# Mutating a minibinder against prefoldin subunit alpha

Target, prefoldin subunit alpha from a Candidatus Diapherotrites archaeon: MVEKKVQLTGNQLIQMANQEKQKLAQINDQVARFQEFKTELLAAKDVLTEIEKNKKGDKILINLGAGVYMNMTIDETSKAISSLSGNVFKEKNSKELIKVLDNKIKNMNKTISKIAEDQQKAMARVNQLEQVLNAGRQHTQKQRAAQN

Starting binder, 63 residues: SQNISAFPFRDLQGQLVIYPGNFLRTIEEIPNLTEEGKREVKRMYREGASLEELRAAVRRFLQ

In silico complex, binder last:
Amino acid sequence: MVEKKVQLTGNQLIQMANQEKQKLAQINDQVARFQEFKTELLAAKDVLTEIEKNKKGDKILINLGAGVYMNMTIDETSKAISSLSGNVFKEKNSKELIKVLDNKIKNMNKTISKIAEDQQKAMARVNQLEQVLNAGRQHTQKQRAAQN
Amino acid sequence: SQNISAFPFRDLQGQLVIYPGNFLRTIEEIPNLTEEGKREVKRMYREGASLEELRAAVRRFLQ
Repeated sequence: MVEKKVQLTGNQLIQMANQEKQKLAQINDQVARFQEFKTELLAAKDVLTEIEKNKKGDKILINLGAGVYMNMTIDETSKAISSLSGNVFKEKNSKELIKVLDNKIKNMNKTISKIAEDQQKAMARVNQLEQVLNAGRQHTQKQRAAQN
Repeated sequence: SQNISAFPFRDLQGQLVIYPGNFLRTIEEIPNLTEEGKREVKRMYREGASLEELRAAVRRFLQ
């Protein structure tokens, strides 16, 4: 059985490079979305953790923007309200919520790690194709300069 | 870059402040943060520093 050799034209290489760049862009967007969600989980955990360090009656400031702050008194340090869906809200233990957030962050880290492998592979393929295309451009430019 | 939806910051006097929303705007809002501090914290943020590292850096650059 004879192994088939595939030759690629310059146009085929350009098409492959564009396809790999599109794939890389999709992977980059996916990574960005997961990183954003992870950061939201971390921010929620940070606020719950900081509030737990306080006692009922403690005063905190809420920044409203434009240099305006509102003075607030903490009513509850050990519970927070969670959104279940739409307009449905439920009060939950703060430590339980932190554990749920930690578990979601752990799972998100695993997901991001798996996608990062795909990102590295796509980046390597793009770099390889760009190197081949750049070599072709330099060869063409040398041919044109030699003819002039 | 990461989207920090809330930034709790405890100042040198122990006062907790909650900064909701855009982190780059938060850095411009924090009182007594030097211009050098703003630049450094924004650089750290763009490089993906943790929230704990960002809080420590802000604290270091307070006047």

The target site combines a helix, running through T39, A43, D46, V47 and E50, with a neighbouring strand that includes K59 to N63. The binder pairs its second strand with that strand, while its N-terminal loop, first strand and third helix meet the target helix. All structures and outcomes here are computed, and none comes from an experiment.

Each mutant is made from, and compared with, the reference: the best design so far, initially the starting binder.

## R10K

Can lysine stand in for arginine on the binder's first strand?

Result: The mutant is predicted to bind more weakly. Binder R10 forms a salt bridge with target E50 and hydrogen bonds to that residue's backbone and to N54. With lysine, no reliable complex emerges. The charge remains, so arginine's branched, multi-donor tip probably matters.

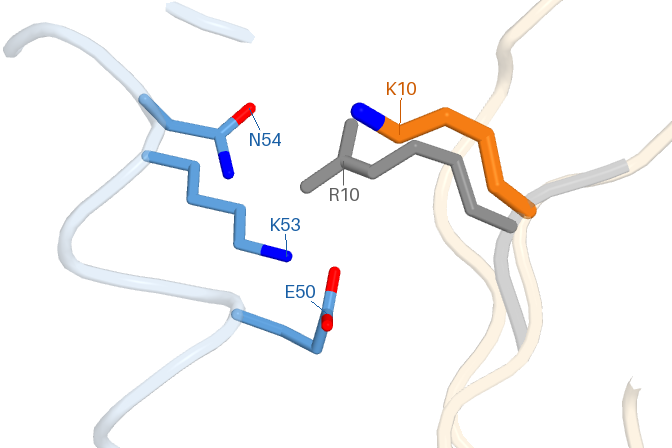
R10K, with the old side chain in gray, the new in orange, and target E50, K53 and N54 in blue. These views use one predicted model apiece and draw its polar contacts as dashes; the description keeps to bonds found in a majority of the models.

## I18R

What does arginine do on the binder's second strand?

Result: It underperforms badly in silico. Binder I18 rests against target I62 and shares backbone hydrogen bonds with L61 and N63. The mutant cannot be placed with confidence, plausibly because a long, charged side chain suits this nonpolar spot poorly.

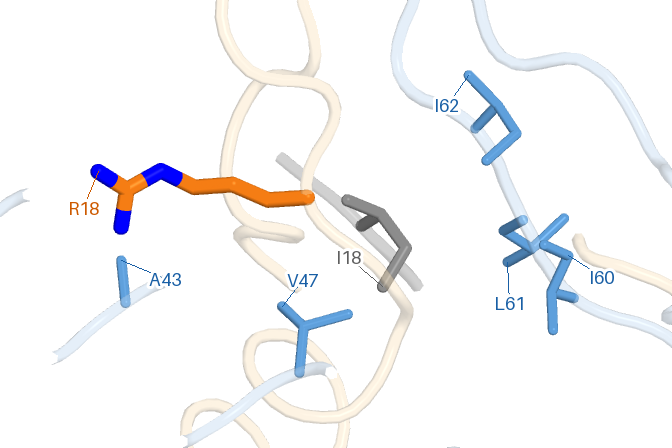
I18R near target A43, V47, I60, L61 and I62.

## I4L and I18V

What if two binder isoleucines become other aliphatic residues?

Result: Predicted binding is much weaker. In the reference, loop residue I4 touches target T39, and I18 lies against target I62. The mutant has no dependable pose. Valine may underfill the space at position 18, but its effect cannot be separated from that of I4L.

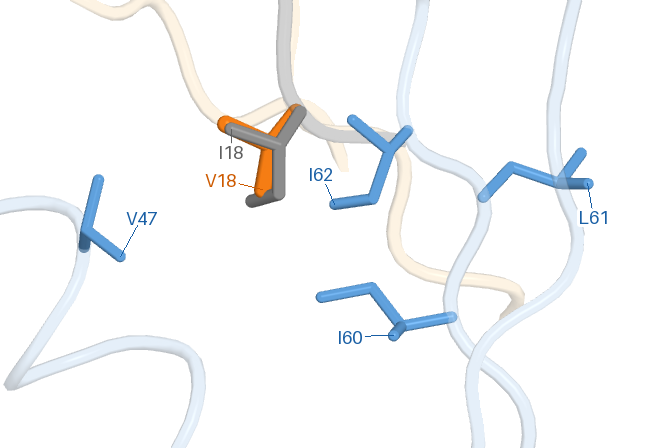
I18V beside target V47, I60, L61 and I62.

## L16V

How does a shorter side chain fare at position 16 of the second strand?

Result: The mutant underperforms by a wide margin in silico. Binder L16 nestles among target E50, I51 and I60 while its backbone pairs with L61. Valine leaves the binding mode uncertain. Although it generally suits strands, it may lack the reach for this pocket.

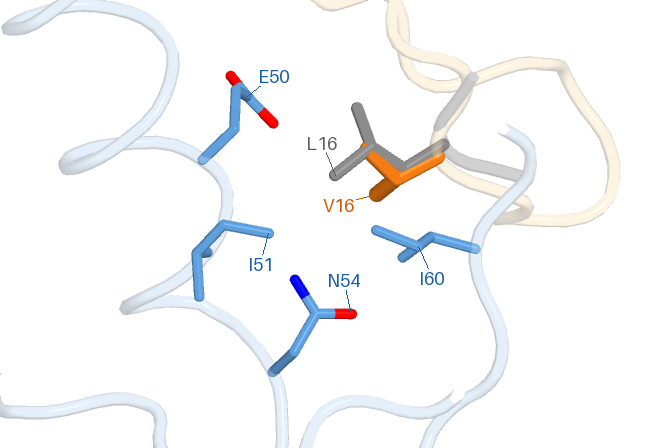
L16V among target E50, I51, N54 and I60.

## I4V and L16M

What about methionine at binder position 16, with valine at position 4?

Result: This pair is predicted to bind far more weakly. No trustworthy structure shows whether V4 still reaches target T39, or M16 the pocket at target I51 and I60. Flexible methionine may fit less snugly than leucine, though the shortened loop residue could also be responsible.

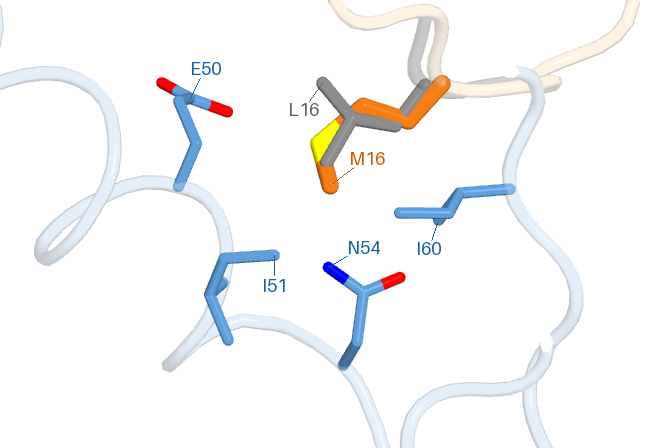
L16M with target E50, I51, N54 and I60.

## Q2L

What happens when a glutamine near the binder's N terminus turns nonpolar?

Result: The mutant underperforms in silico. Binder Q2 both touches and hydrogen bonds to target T39, whereas the leucine version has no well-defined placement. Leucine's side chain cannot bond to a threonine hydroxyl, which may explain the drop.

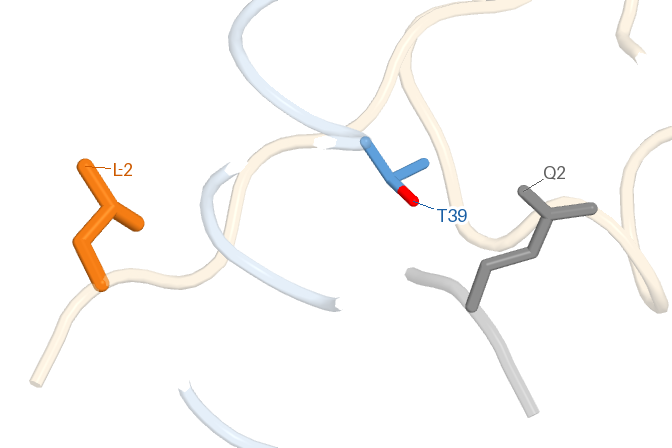
Q2L near target T39, with the mutant laid onto the reference pose.

## S5Y

What does an aromatic ring do in the binder's N-terminal loop?

Result: Predicted binding is about the same, and the reference stays. Binder S5 only grazes target E40 and A43. Tyrosine settles against target T39, but that residue loses its hydrogen bond from binder Q2 and its packing with I4. Gain and losses appear to cancel.

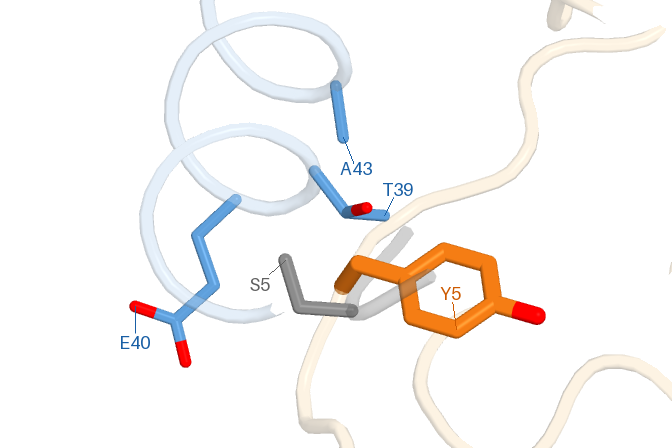
S5Y beside target T39, E40 and A43.

## A6L

How does the next loop position respond to a larger side chain?

Result: Leucine is predicted to weaken binding. Binder A6 makes only faint contact with target A43 and V47. Those nonpolar neighbours might seem to suit leucine, yet the mutant yields no convincing complex, perhaps for lack of room.

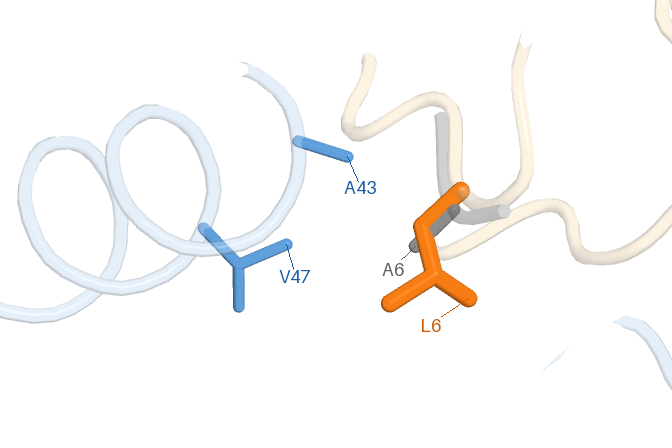
A6L next to target A43 and V47.

## E29D and R55L

What follows from shortening an acid in the binder's first helix and removing a charge from its third?

Result: The computed binding is far weaker. Binder E29 touches target G65 and hydrogen bonds with A66, G67 and Y69, while binder R55 forms a salt bridge with target D46. The mutant's pose is unresolved. Aspartate has less reach and leucine cannot pair with an acid, so either could contribute.

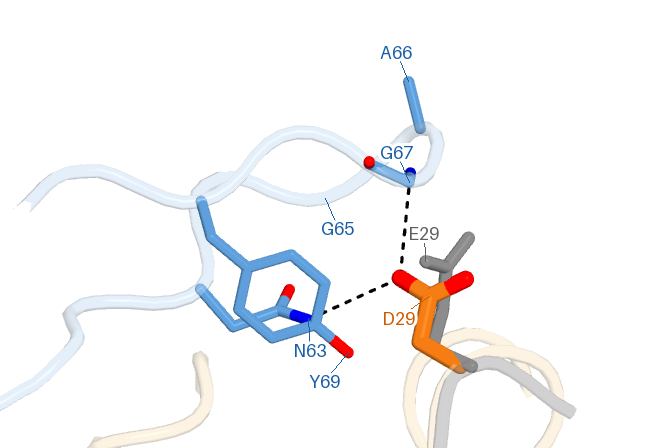
E29D near target N63, G65, A66, G67 and Y69.

## N3D and L16F

How does an acid in the binder's loop combine with a ring on its second strand?

Result: Together they underperform severely in silico. Binder N3 lies against target E36, and L16 occupies the pocket at target I51 and I60. Aspartate might repel E36 and phenylalanine might crowd the pocket, but there is no reliable mutant pose to check either idea.

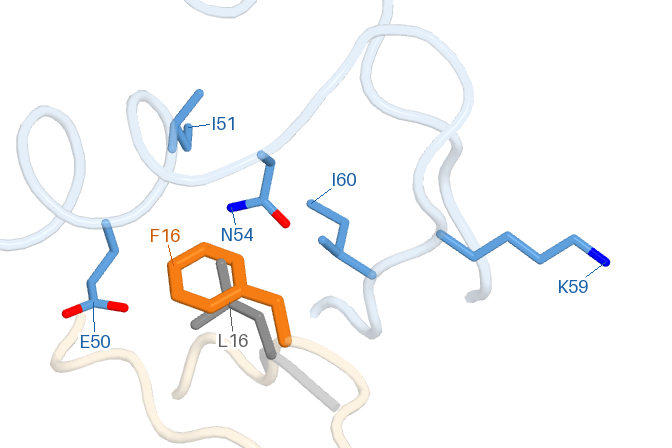
L16F among target E50, I51, N54, K59 and I60.

## T34S and L51Y

What comes of serine in a binder loop and tyrosine in the third helix?

Result: The mutant is predicted to bind more tightly and becomes the reference, carrying both mutations forward. Binder L51 contacts target L42 and A43. Tyrosine keeps these, extends to T39 and D46, and hydrogen bonds to D46, a natural partner for its hydroxyl.

Binder E52 also gains a salt bridge with target K38 and packing against L42. Binder E29 exchanges bonds to the backbone of target A66 and G67 for one to Y69, and binder I4 leaves target T39. Position 34 has no steady target contact before or after, so tyrosine is the likelier cause, though it is not tested alone.

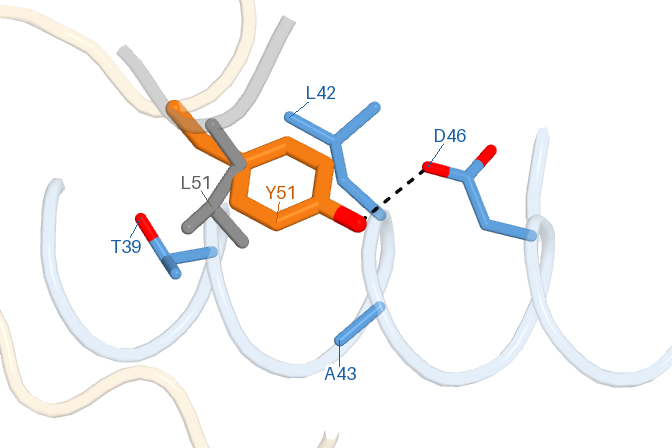
L51Y with target T39, L42, A43 and D46, the old binder laid onto the new pose.

## A6G and P8E

What if the binder's loop gains a glycine and its first strand a glutamate?

Result: Binding is expected to be much weaker. Binder P8 sits against target D46, V47 and E50, while A6 skims target A43 and V47. The mutant finds no clear docking position. Glutamate between two target acids probably meets repulsion, and glycine may loosen the loop.

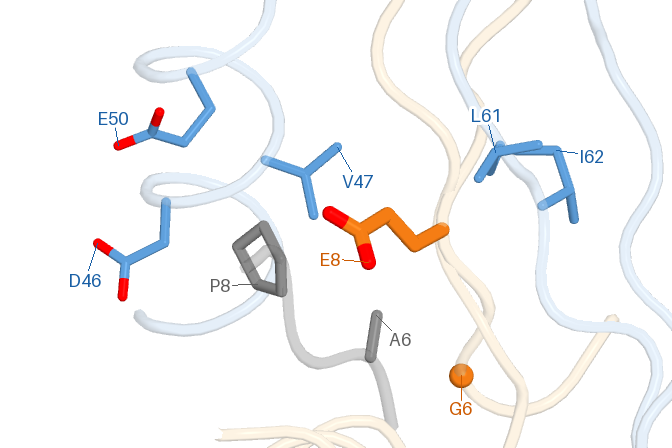
P8E and A6G near target D46, V47 and E50, with the mutant laid onto the reference pose.

## P20T

What does threonine do in place of the proline just past the binder's second strand?

Result: It outperforms the reference by a large margin in silico, and this mutant takes over as the reference. Binder P20 simply leans on target N63. T20 makes a backbone-to-backbone hydrogen bond with N63 and also bonds to that backbone through its side chain. Threonine offers an amide hydrogen and a hydroxyl, both absent from proline, which seem to extend the strand pairing.

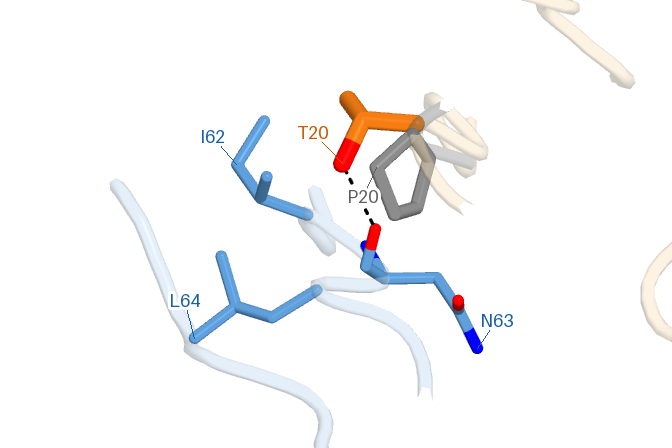
P20T alongside target I62, N63 and L64.

## T20V and E29N

How does the binder fare without the hydroxyl at position 20 and the charge at 29?

Result: It is predicted to bind far more weakly. V20 keeps the backbone bond to target N63 but loses the side-chain one. Binder E29 now bonds to target N63 and Y69 in the reference, whereas N29 scarcely reaches Y69. Binder Q15 and Y19 also lose packing with target L61 and Y69, respectively. Either mutation could account for the decline.

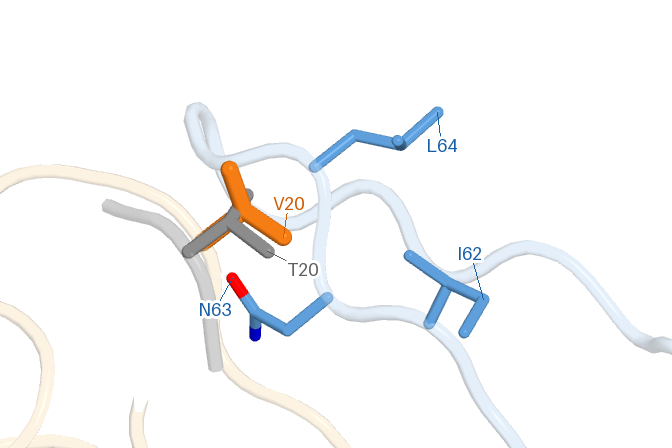
T20V alongside target I62, N63 and L64.

## I18L and T20W

What do leucine in the second strand and tryptophan just beyond it do?

Result: The mutant underperforms heavily in silico. L18 retains strand pairing and contact with target I62 but loses isoleucine's contact with V47. W20 merely brushes target N63, without threonine's hydrogen bonds, suggesting that it is too bulky. Binder Q2 lets go of target T39, and R10 of the target E50 backbone. New contacts from binder N3 to target E36 and binder R55 to target E50 evidently do not compensate.

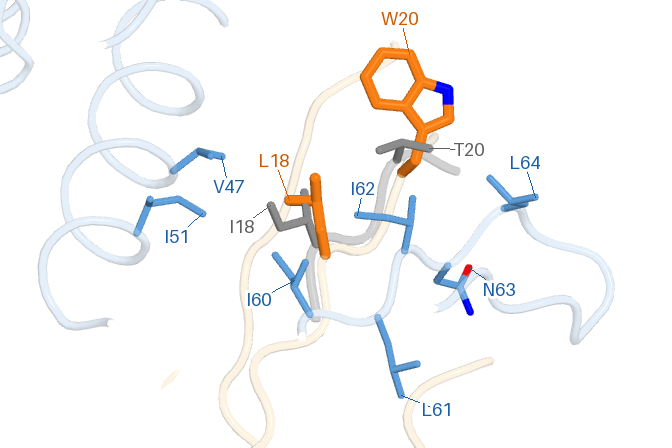
I18L and T20W with target V47, I51 and I60 through L64.

## P8Y and Y51K

What happens with tyrosine on the binder's first strand and lysine on its third helix?

Result: Modelled binding becomes much weaker. Y8 adds a hydrogen bond to target E50 but gives up proline's contact with V47. K51 touches only target D46, losing tyrosine's hydrogen bond and its spread over T39, L42 and A43. Binder E29 gains hydrogen bonds, but T20 loses its backbone pairing, and Q2 and L16 also shed contacts. Reduced nonpolar packing at either mutated position may unsettle the interface.

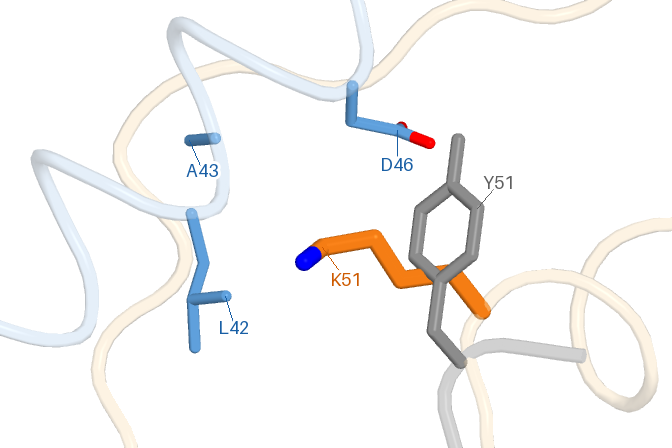
Y51K near target L42, A43 and D46, the old binder laid onto the new pose.

## E29T

How does threonine alone compare with glutamate in the binder's first helix?

Result: The mutant is predicted to bind much more weakly. Binder E29 hydrogen bonds to target N63 and Y69, which T29 hardly touches. Binder Y19 also loses packing with target Y69, and Q2 its bond to target T39. This single mutation suggests that glutamate's length, and perhaps its charge, matters.

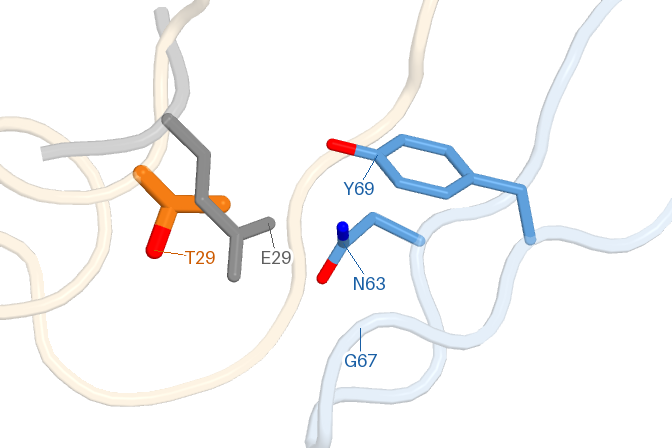
E29T near target N63, G67 and Y69.

## S5T and E52P

What is the effect of threonine in the binder's N-terminal loop with proline in its third helix?

Result: The pair underperforms in silico. Position 5 stays at the fringe of the interface. P52 still contacts target L42 but lacks glutamate's salt bridge to K38, and binder Q2 and Y19 lose packing with target T39 and Y69, respectively. The missing charge pair is a plausible cause, though S5T cannot be excluded.

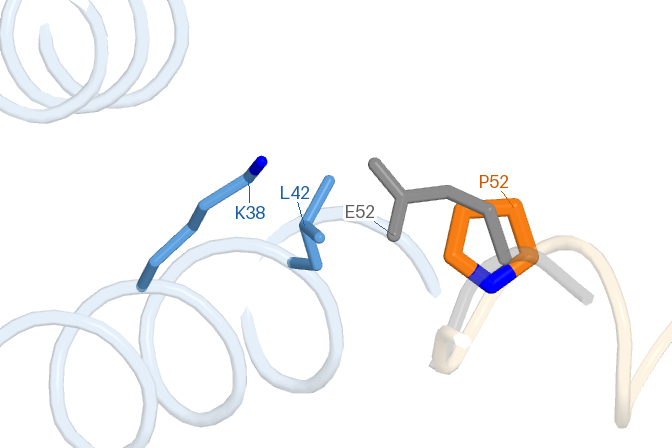
E52P beside target K38 and L42.

## What does this target want from a binder?

The best design carries P20T, T34S and L51Y and is predicted to bind far more tightly than the starting binder.

Final sequence: SQNISAFPFRDLQGQLVIYTGNFLRTIEEIPNLSEEGKREVKRMYREGASYEELRAAVRRFLQ

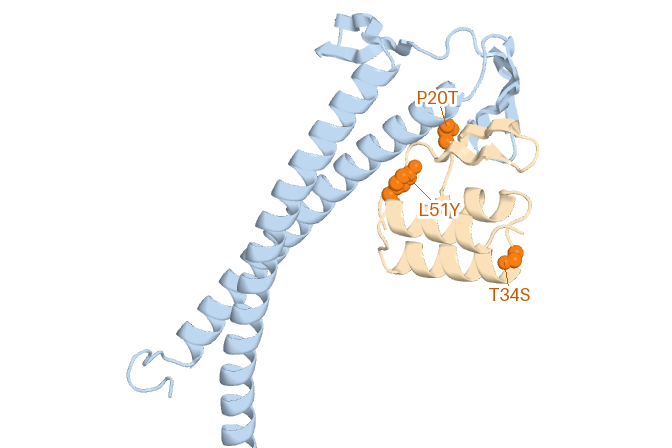
The final complex, with the target in pale blue, the binder in pale orange and the side chains changed by P20T, T34S and L51Y as orange spheres.

The predictions favor a binder strand that pairs with target L61 and N63, with leucine at binder position 16 and isoleucine at 18. Every mutant that alters either fares much worse, although most also carry a second mutation. Just beyond the strand they favor threonine at 20, small and able to hydrogen bond, supported by a glutamate at 29 that reaches target N63 and Y69.

Along the target helix, the favored binder has tyrosine at 51 to cover target L42 and A43 and bond to D46, and a compact proline at 8 against target V47. Polar partners surround these contacts: binder Q2 for target T39, binder R10 for target E50 and N54, and binder E52 for target K38.

The predictions argue against charge at binder position 18, extra bulk at 6, and shorter side chains at 16 or 29. Less directly, the double mutants warn against an acid at 8, a large ring at 20 and proline at 52. Even swaps that look conservative, such as R10K and L16V, are best avoided here.